Biochemist: The target is a PAS domain-containing protein from Rhizobium, possibly just one domain of it. What chemical problem does the site pose?

Structural biologist: It mixes aromatic and aliphatic side chains with charged ones, including several arginines, so a binder must cover greasy surface while accommodating the charges beside it. Nothing here has been made or tested; structures and binding effects alike are computed.

Biochemist: The target sequence is: MSLTQSGSADIGSAADLAEAGVFTWDLGTDTVYADTTLAALFGFDAEVAQSGQPIIHFLDRIDAVDKPRIAQAIHEAIVTGAAYQQDYDILRPDGTRASVSAFGRCFRDAAGTPSHYAGIVCPKADERAPQDSLFWHCLQAYHLARQCGQWDMVRHLELALREFGHPLRATEAMH

The starting design, a 64-residue minibinder, is: MSAEELLRRIKREIPKIKNREVREFFEFLALFAELQFQRGGNSDSVRIFASFFRRYRPFIRREQ

In silico complex, binder last:
């Protein structure tokens, strides 16, 4: 069996960059709304994920080794208001696994009470897929640059990230 | 309303957020949603983000 099957070469690295998903979490109703991509990462039916479900449905699909750490990290993010970034594995009901990095932040209402949580979940870079690795590192750097207030760096990294959104730029020069 | 129009409206409103950390994270979410849409035309990330932004926006202004 070959580890260099066309699948790795044709991961169409650009298409794989669209694999990250967005979620929002209404803390008052304990309802998480997830887009189609996030639903696929966790193995949920897309309509169920988009219509809303409790956070425990998502936590229950996090690998048991990671679950206590992730639950604690989410709690700390809610209590402190700090942005968080955590890596973990998802175990889907069909037995497949996804390694991901999640970025999130708690938002508060006018009284200072935690009201919402929102973030994204990305597949972790595969070291044997350099294009995905580059995108992942750029996204990580962008997130950190924003946390540090390095706005010139943020602008440059945003431009770099947008290059992954235009994978045909080199081929556009052919017309 | 199209995803492109939703993004455009939200991107016009995000700079008005005075709380820096909140504004910065919304900018991050907006960039991500835009990249998702540009790459595959997937609008549900944009719709999730837009719905959240509209519901949360009044709280942001009072918080400042």
């Amino acid at each position: 069996m070959s580890l260099t099957q066309s699948g790795s070469a044709d991961i169409g690295s650009a298409a794989d960059l669209a694999e990250a998903g967005v979620f929002t979490w209404d803390l008052g109703t304990d309802t998480v709304y997830a887009d189609t991509t996030l639903a696929a990462l966790f193995g949920f039916d897309a309509e169920v994920a988009q219509s809303g479900q409790p956070i425990i449905h998502f936590l229950d699909r996090i690998d048991a080794v990671d679950k206590p750490r992730i639950a604690q990290a989410i709690h700390e993010a809610i209590v402190t208001g700090a942005a968080y970034q955590q890596d973990y594995d998802i175990l889907r009901p069909d037995g497949t696994r996804a390694s991901v990095s999640a970025f999130g932040r708690c938002f508060r209402d006018a009284a200072g009470t935690p009201s919402h949580y929102a973030g994204i979940v990305c597949p972790k870079a595969d070291e044997r897929a350099p294009q995905d690795s580059l995108f992942w590192h750029c996204l990580q750097a962008y997130h950190l640059a924003r946390q540090c207030g390095q706005w010139d760096m943020v602008r440059h990294l945003e431009l770099a990230l947008r290059e992954f959104g235009h994978p045909l730029r080199a081929t556009e020069a052919m017309h | 309303m199209s995803a492109e129009e939703l993004l455009r409206r939200i991107k016009r409103e995000i700079p008005k957020i005075k709380n820096r950390e909140v504004r910065e994270f919304f900018e991050f979410l907006a960039l991500f949603a835009e990249l998702q849409f540009q790459r595959g035309g997937n609008s549900d990330s944009v719709r999730i983000f837009a719905s959240f932004f509209r519901r949360y926006r009044p709280f942001i202004r009072r918080e400042q």

How does it sit?

Structural biologist: Its second helix lies across the target's helices and strands, while its third meets strands and loops. Each candidate alters the binder and is compared with the best design so far.

Biochemist: In the second helix, Arg20 rests against the target's Trp151. Would you expect R20K to loosen the binder's hold?

Structural biologist: No, the predicted hold is about the same. Lysine only grazes Trp151, which suggests that this contact contributes little. We keep the starting design.

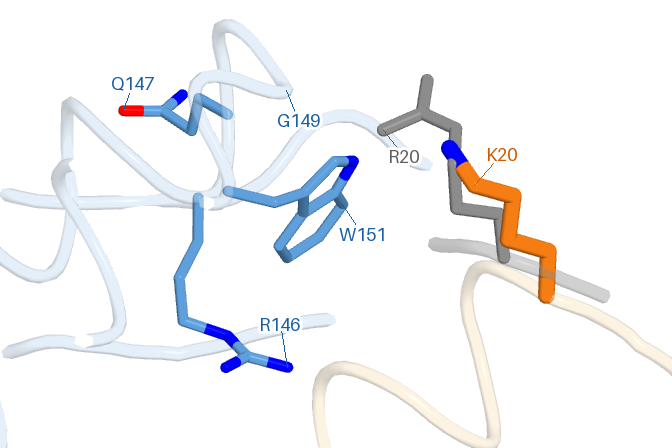
R20K near the target's Arg146 and Trp151, with the old side chain gray, the new one orange and target residues blue. Each close-up shows one of several predicted models, with close polar atoms joined by dashes; the text follows the consensus of the predictions, so the two can differ.

Biochemist: A turn along, the binder's Glu24 also touches Trp151. Any binding penalty from E24Y?

Structural biologist: None is predicted, and no bonus either. Tyrosine lies against both Trp151 and the target's Arg146, but the added contact brings no evident benefit, so Glu24 stays.

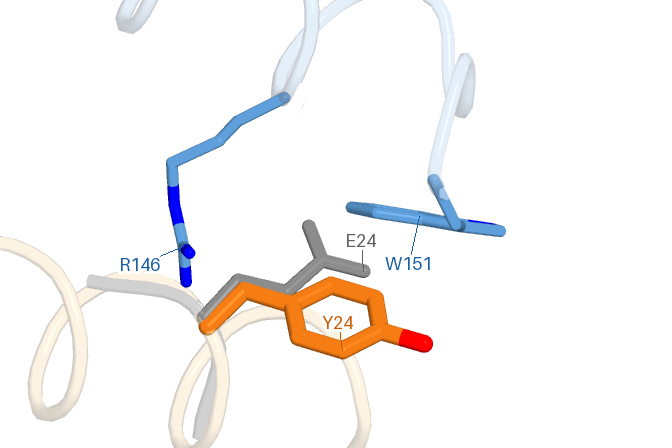
E24Y with the target's Arg146 and Trp151.

Biochemist: The binder's Phe28 nestles among the target's Phe103, Ile120, Leu139 and Tyr142. With F28L, would the complex be more or less stable?

Structural biologist: About equally stable, as modelled. Leucine retains only Tyr142, and the binder's Phe25 and Leu29 lose touch with the target's Gly119. The contacts don't explain why this costs so little. Phe28 stays.

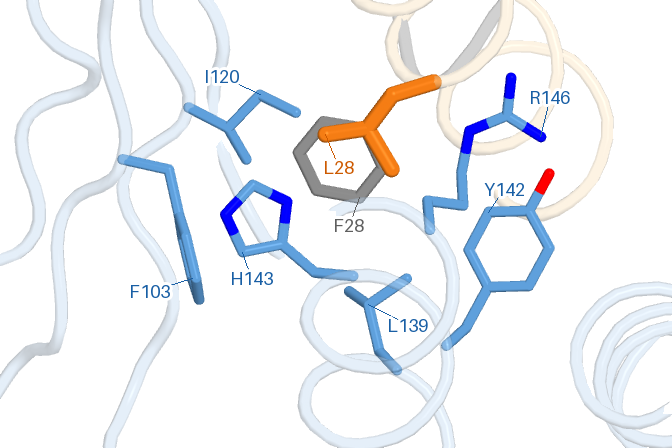
F28L among the target's Phe103, Ile120, Leu139 and Tyr142.

Biochemist: Further along that helix, Phe32 contacts the target's Ala20 and Ile120. Gain, loss or no change from F32Y?

Structural biologist: A predicted loss, so it is dropped. The binder can't be placed reliably, leaving no new contacts to read. The added hydroxyl may be too bulky or too polar for these hydrophobic surroundings.

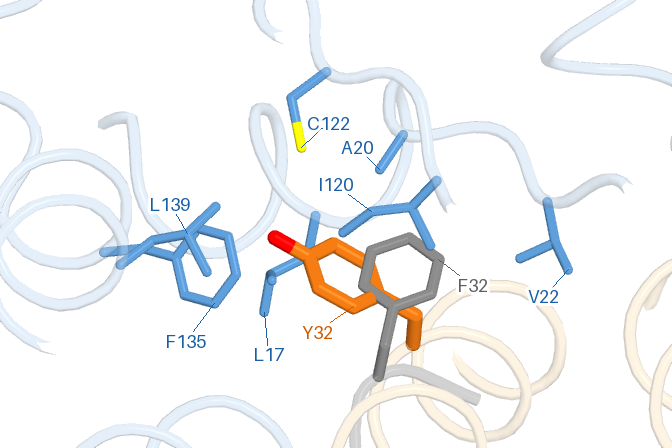
F32Y near the target's Ala20, Ile120 and Phe135.

Biochemist: The binder's Glu21 forms a salt bridge with the target's Arg105, and its Leu31 lies against the target's Tyr142, Glu158 and Arg162. Should E21N/L31Q weaken the grip?

Structural biologist: Yes, it is predicted to weaken, and no trustworthy arrangement emerges. Asparagine gives up a charge and glutamine makes a greasy side chain polar. Either could be responsible, and neither is kept.

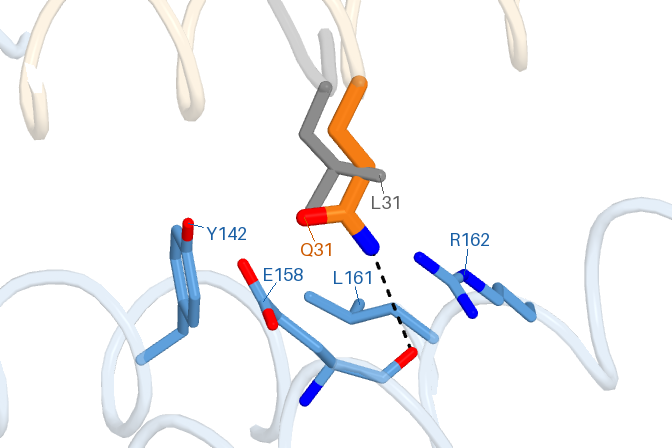
L31Q, part of E21N/L31Q, with the target's Tyr142, Glu158 and Arg162.

Biochemist: In the third helix, Ser45 touches and hydrogen-bonds to the target's Asp35. Does S45H carry a binding cost?

Structural biologist: Yes, a predicted penalty, with the binder's position left uncertain. A histidine ring probably cannot reproduce the close fit of a small hydroxyl against that carboxylate. Ser45 stays.

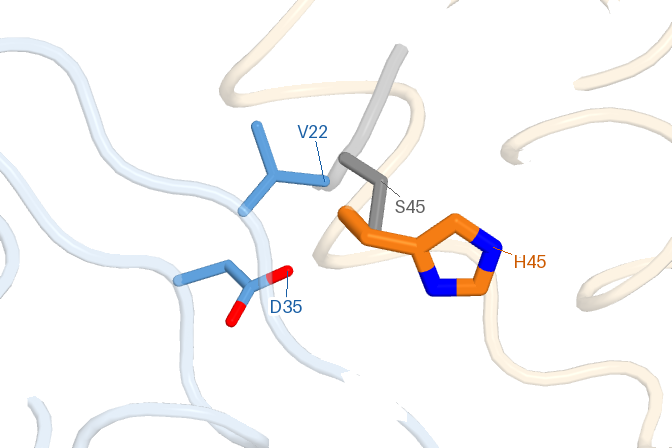
S45H beside the target's Val22 and Asp35.

Biochemist: Back in the second helix, Glu24 meets the target's Trp151, while Gln38 just brushes its Arg162 and His166. Would E24M/Q38L make the complex more or less stable?

Structural biologist: Its computed stability is about the same. Methionine still leans on Trp151, and leucine skims the target's Gly165. Extra hydrophobicity seems to find little to bury here, and the starting design stands.

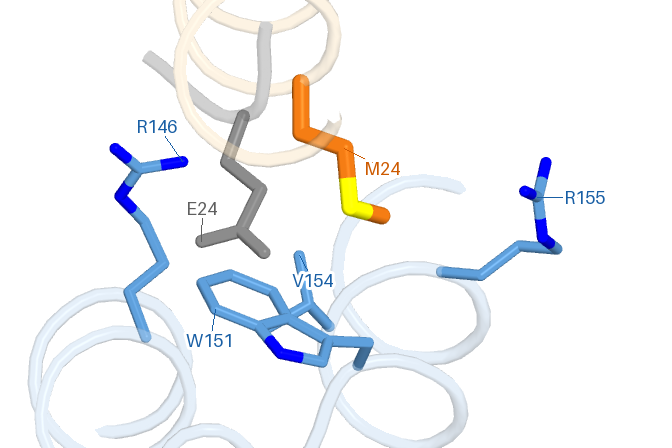
E24M, part of E24M/Q38L, near the target's Arg146, Trp151 and Arg155.

Biochemist: Return to the binder's Phe28, among the target's Phe103, Ile120, Leu139 and Tyr142. Gain, loss or no change from F28K?

Structural biologist: A loss in predicted binding, without a dependable model of the complex. Since leucine is tolerated, the likelier problem is putting a positive charge in a hydrophobic patch. It is discarded.

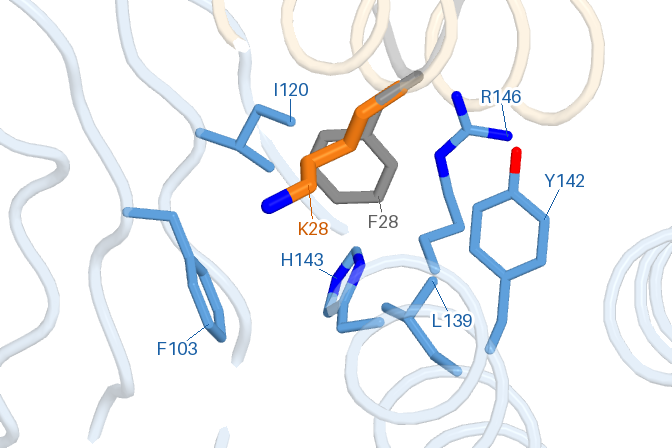
F28K among the target's Phe103, Ile120, Leu139 and Tyr142.

Biochemist: Next door, the binder's Glu27 lies against the target's Arg146 and forms a salt bridge with it. Would you expect E27R to loosen the hold?

Structural biologist: No, it is predicted to tighten it. Arg27 sits near the target's Arg155, a like charge, but the binder's Glu24 gains a salt bridge with Arg155. The rearranged charge network may be better overall, though the contacts explain this only partly. This becomes the best design so far.

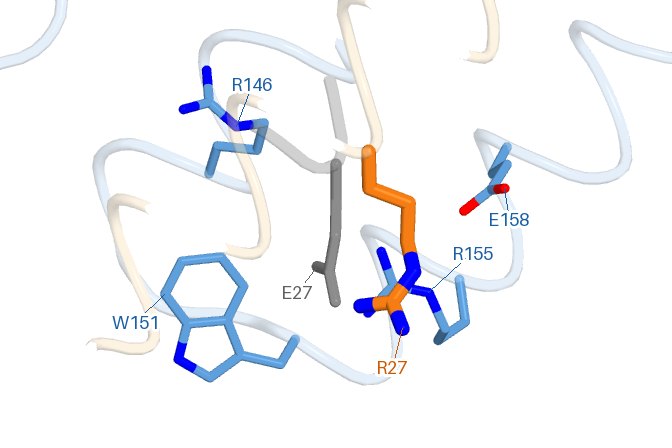
E27R with the target's Arg146, Arg155 and Glu158.

Biochemist: In the third helix, Ile48 covers the target's Val22, Tyr33, Ala34 and Asp35. Any penalty from adding I48Y?

Structural biologist: Yes, predicted binding suffers. Tyrosine hydrogen-bonds to the backbone of Tyr33 and Ala34 but loses Val22. The binder's Ser45 loses Val22 too, and its Arg39 loses a hydrogen bond to the target's Phe164 backbone. The larger ring may disturb the fit, so Ile48 stays.

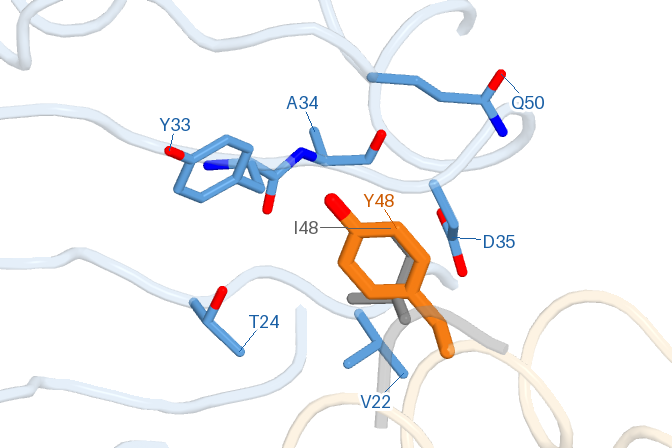
I48Y with the target's Val22, Tyr33, Ala34 and Asp35.

Biochemist: Toward the end of the second helix, Leu35 touches the target's Arg162, and Gly40 has no lasting contact. Is the complex more or less stable with L35I/G40T?

Structural biologist: More stable, by prediction. Ile35 meets the target's Leu161 as well as Arg162, and Thr40 reaches its Ala18. That extra packing may outweigh losing the binder's Arg39 hydrogen bond to Phe164 and its Ser45 contact with Val22. Neither change can take the credit alone, and both join E27R.

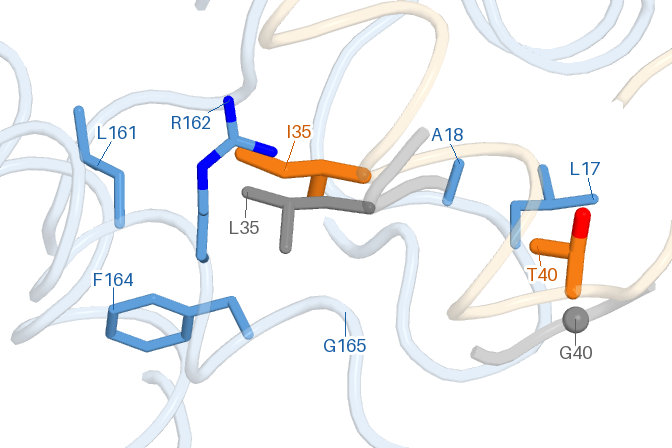
L35I/G40T near the target's Ala18, Leu161 and Arg162.

Biochemist: Late in the third helix, Phe59 rests on the target's Asp109, Ser115 and His116. Gain, loss or no change from F59L?

Structural biologist: A predicted gain, and it carries forward. Leucine keeps only Asp109, but its backbone hydrogen-bonds to that of the target's Ala110. The smaller side chain may let the helix settle against this loop. Elsewhere, the binder's Arg39 picks up the target's Ala14 and Ala18 and its Phe28 reaches Arg146, while its Ile35 slips off Arg162.

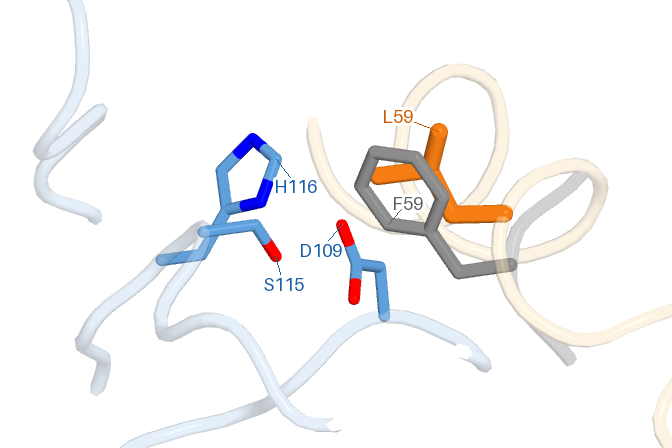
F59L beside the target's Asp109, Ser115 and His116.

Biochemist: In the second helix, Phe25 lies over the target's Gly104, Arg105, Phe107 and Gly119. Would you expect F25D to loosen the hold?

Structural biologist: No, the modelled hold tightens. Aspartate still touches Arg105 and Phe107, and forms salt bridges with both Arg105 and the target's Arg146. The binder's Glu21 also gains a bridge to Arg146. Some packing goes, including the binder's Val22 against Phe107, but a spot between two arginines apparently suits a carboxylate better than a ring. This is now the best design so far.

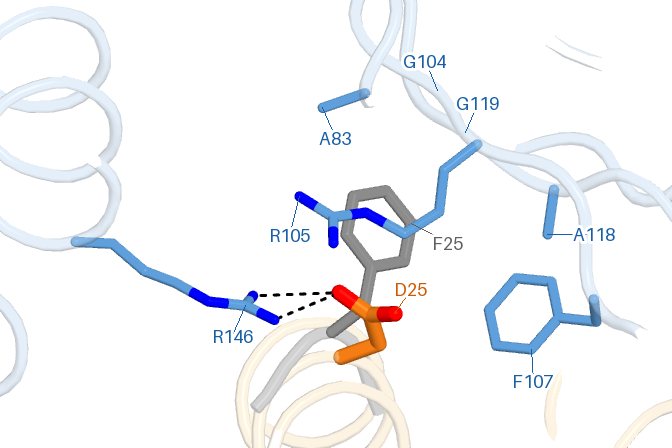
F25D with the target's Arg105, Phe107 and Arg146.

Biochemist: The binder's Phe28 now contacts the target's Ile120, Leu139, Tyr142 and His143, and its Ile60, in the third helix, touches the target's Asp109. Any binding penalty from F28P/I60T?

Structural biologist: Yes, a large predicted penalty. Proline touches only the target's Tyr142 and Arg146, and threonine makes no lasting contact. The binder's Glu21 loses both salt bridges, though its Glu24 gains one with Arg146. Proline can distort a helix and threonine offers less greasy surface, but this pair alone can't assign blame. Both are dropped.

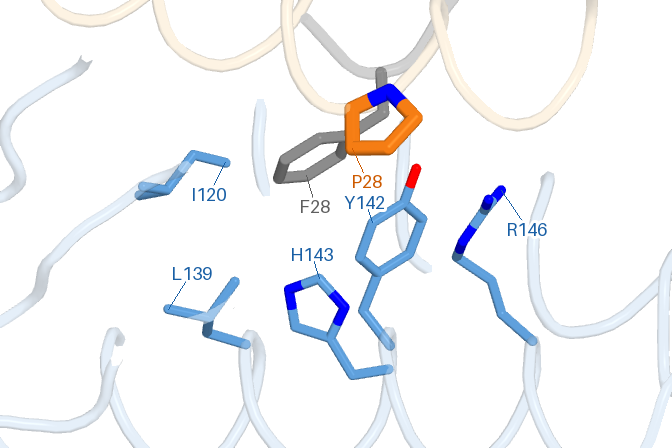
F28P, part of F28P/I60T, with the target's Ile120, Leu139, Tyr142 and Arg146.

Biochemist: Pair that same change at Phe28 with one at the binder's Asp44, which hydrogen-bonds to the target's Thr36 and Gln50 but sits near its like-charged Asp35. More or less stable with F28P/D44S?

Structural biologist: About equally stable in the prediction, so neither is adopted. Pro28 makes the same contacts as before, and Glu21 again loses its bridges. Ser44 touches Asp35 and keeps a hydrogen bond to the Thr36 backbone. Proline can evidently be tolerated, which casts suspicion on I60T, unless serine is compensating here.

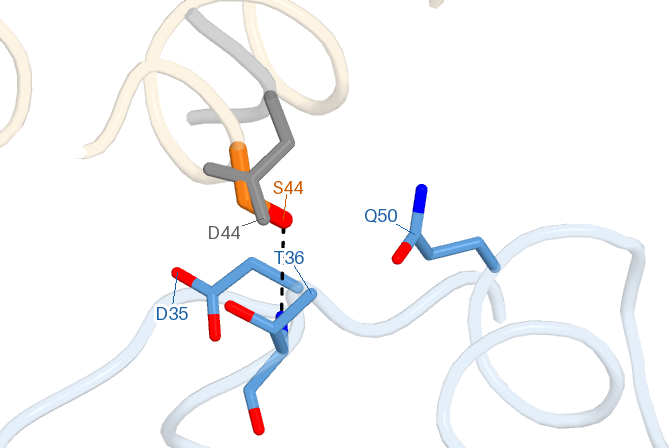
D44S, part of F28P/D44S, with the target's Asp35, Thr36 and Gln50.

Biochemist: Then take D44S alone, beside those same target residues. Gain, loss or no change?

Structural biologist: Essentially no predicted change, so Asp44 stays. Serine keeps the hydrogen bonds to Thr36 and removes the repulsion with Asp35, but loses the bond to Gln50; these effects may cancel. Compensation for proline now looks less likely, implicating I60T in the earlier penalty, whether alone or together with proline.

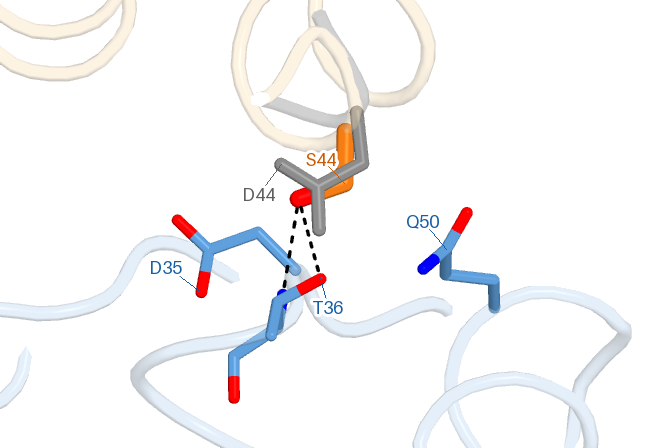
D44S alone with the target's Asp35, Thr36 and Gln50.

Biochemist: The binder's Gln38 now touches the target's Gly165, and its Ser45 still hydrogen-bonds to the target's Asp35. Should Q38R/S45A weaken the grip?

Structural biologist: Yes, the predicted grip weakens, and both are dropped. Arginine only skims the target's Gly165 and Pro167, while alanine grazes Val22 and Asp35 without the hydrogen bond. The binder's Glu21 also loses its bridge to Arg105. The missing hydroxyl is a plausible cause, consistent with S45H, but Q38R could contribute.

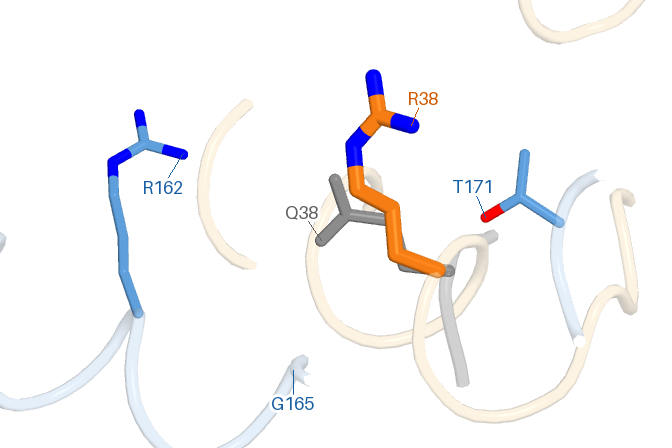
Q38R, part of Q38R/S45A, near the target's Arg162 and Gly165.

Biochemist: Early in the second helix, Arg20 still leans on the target's Trp151. Does R20P carry a binding cost?

Structural biologist: No cost is predicted, and no benefit. Proline makes no lasting contact, and Glu21 again loses Arg105, while the binder's Arg39 gains a backbone hydrogen bond with the target's Gly165. As with lysine, the Trp151 contact seems dispensable, and helices often accept proline near their start. Arg20 stays.

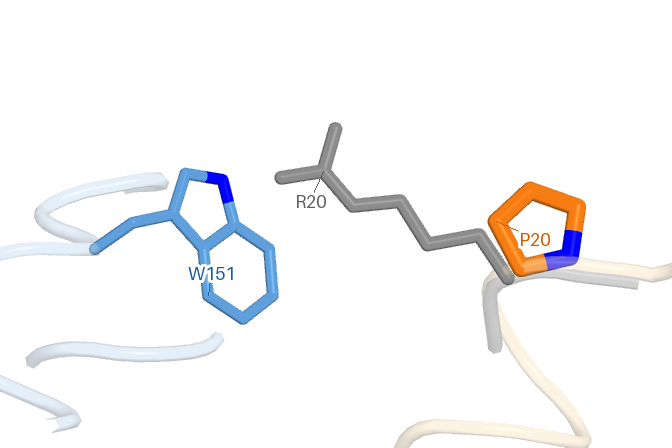
R20P beside the target's Trp151.

Biochemist: Which design comes out best overall?

Structural biologist: The one carrying F25D/E27R/L35I/G40T/F59L. Its predicted binding is far better than the starting design's, and its interface is modelled with confidence. Its sequence is: MSAEELLRRIKREIPKIKNREVREDFRFLALFAEIQFQRTGNSDSVRIFASFFRRYRPLIRREQ

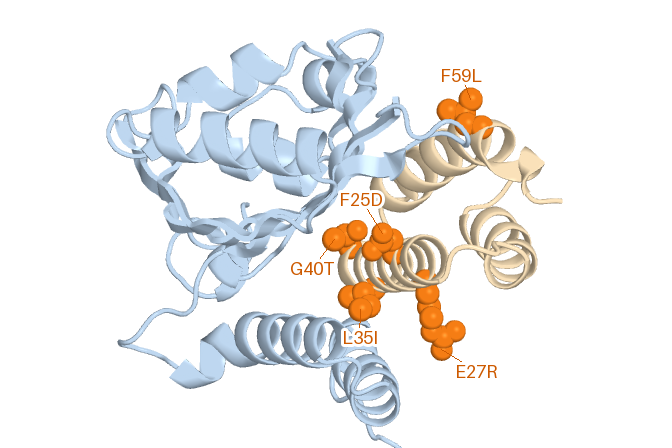
The final complex, with the target pale blue, the binder pale orange and side chains that differ from the start as orange spheres.

Biochemist: So what does this target want from a binder?

Structural biologist: The predictions favor a hydrophobic center bordered by matched charges. In the binder's second helix, Phe28 and Phe32 cover the patch around the target's Ile120, with Leu31 and Ile35 against its Leu161 and Arg162. Ile35 comes paired with Thr40. Aspartate at binder position 25, alongside Glu21, engages the target's Arg105 and Arg146. Arginine is favored at 27, where the final model pairs it with the target's Glu158.

In the third helix, the predictions favor a small hydrogen-bonding serine at 45, isoleucine at 48, leucine at 59 and probably isoleucine at 60. The binder's Phe52 and Tyr56 cover the target's Phe107, though neither is varied here. Positions 20, 24 and 44 tolerate the replacements tried, and 28 accepts some smaller nonpolar side chains. The predictions argue against lysine at 28, tyrosine at 32 or 48, histidine at 45, and giving up Glu21's charge and Leu31's hydrophobicity together.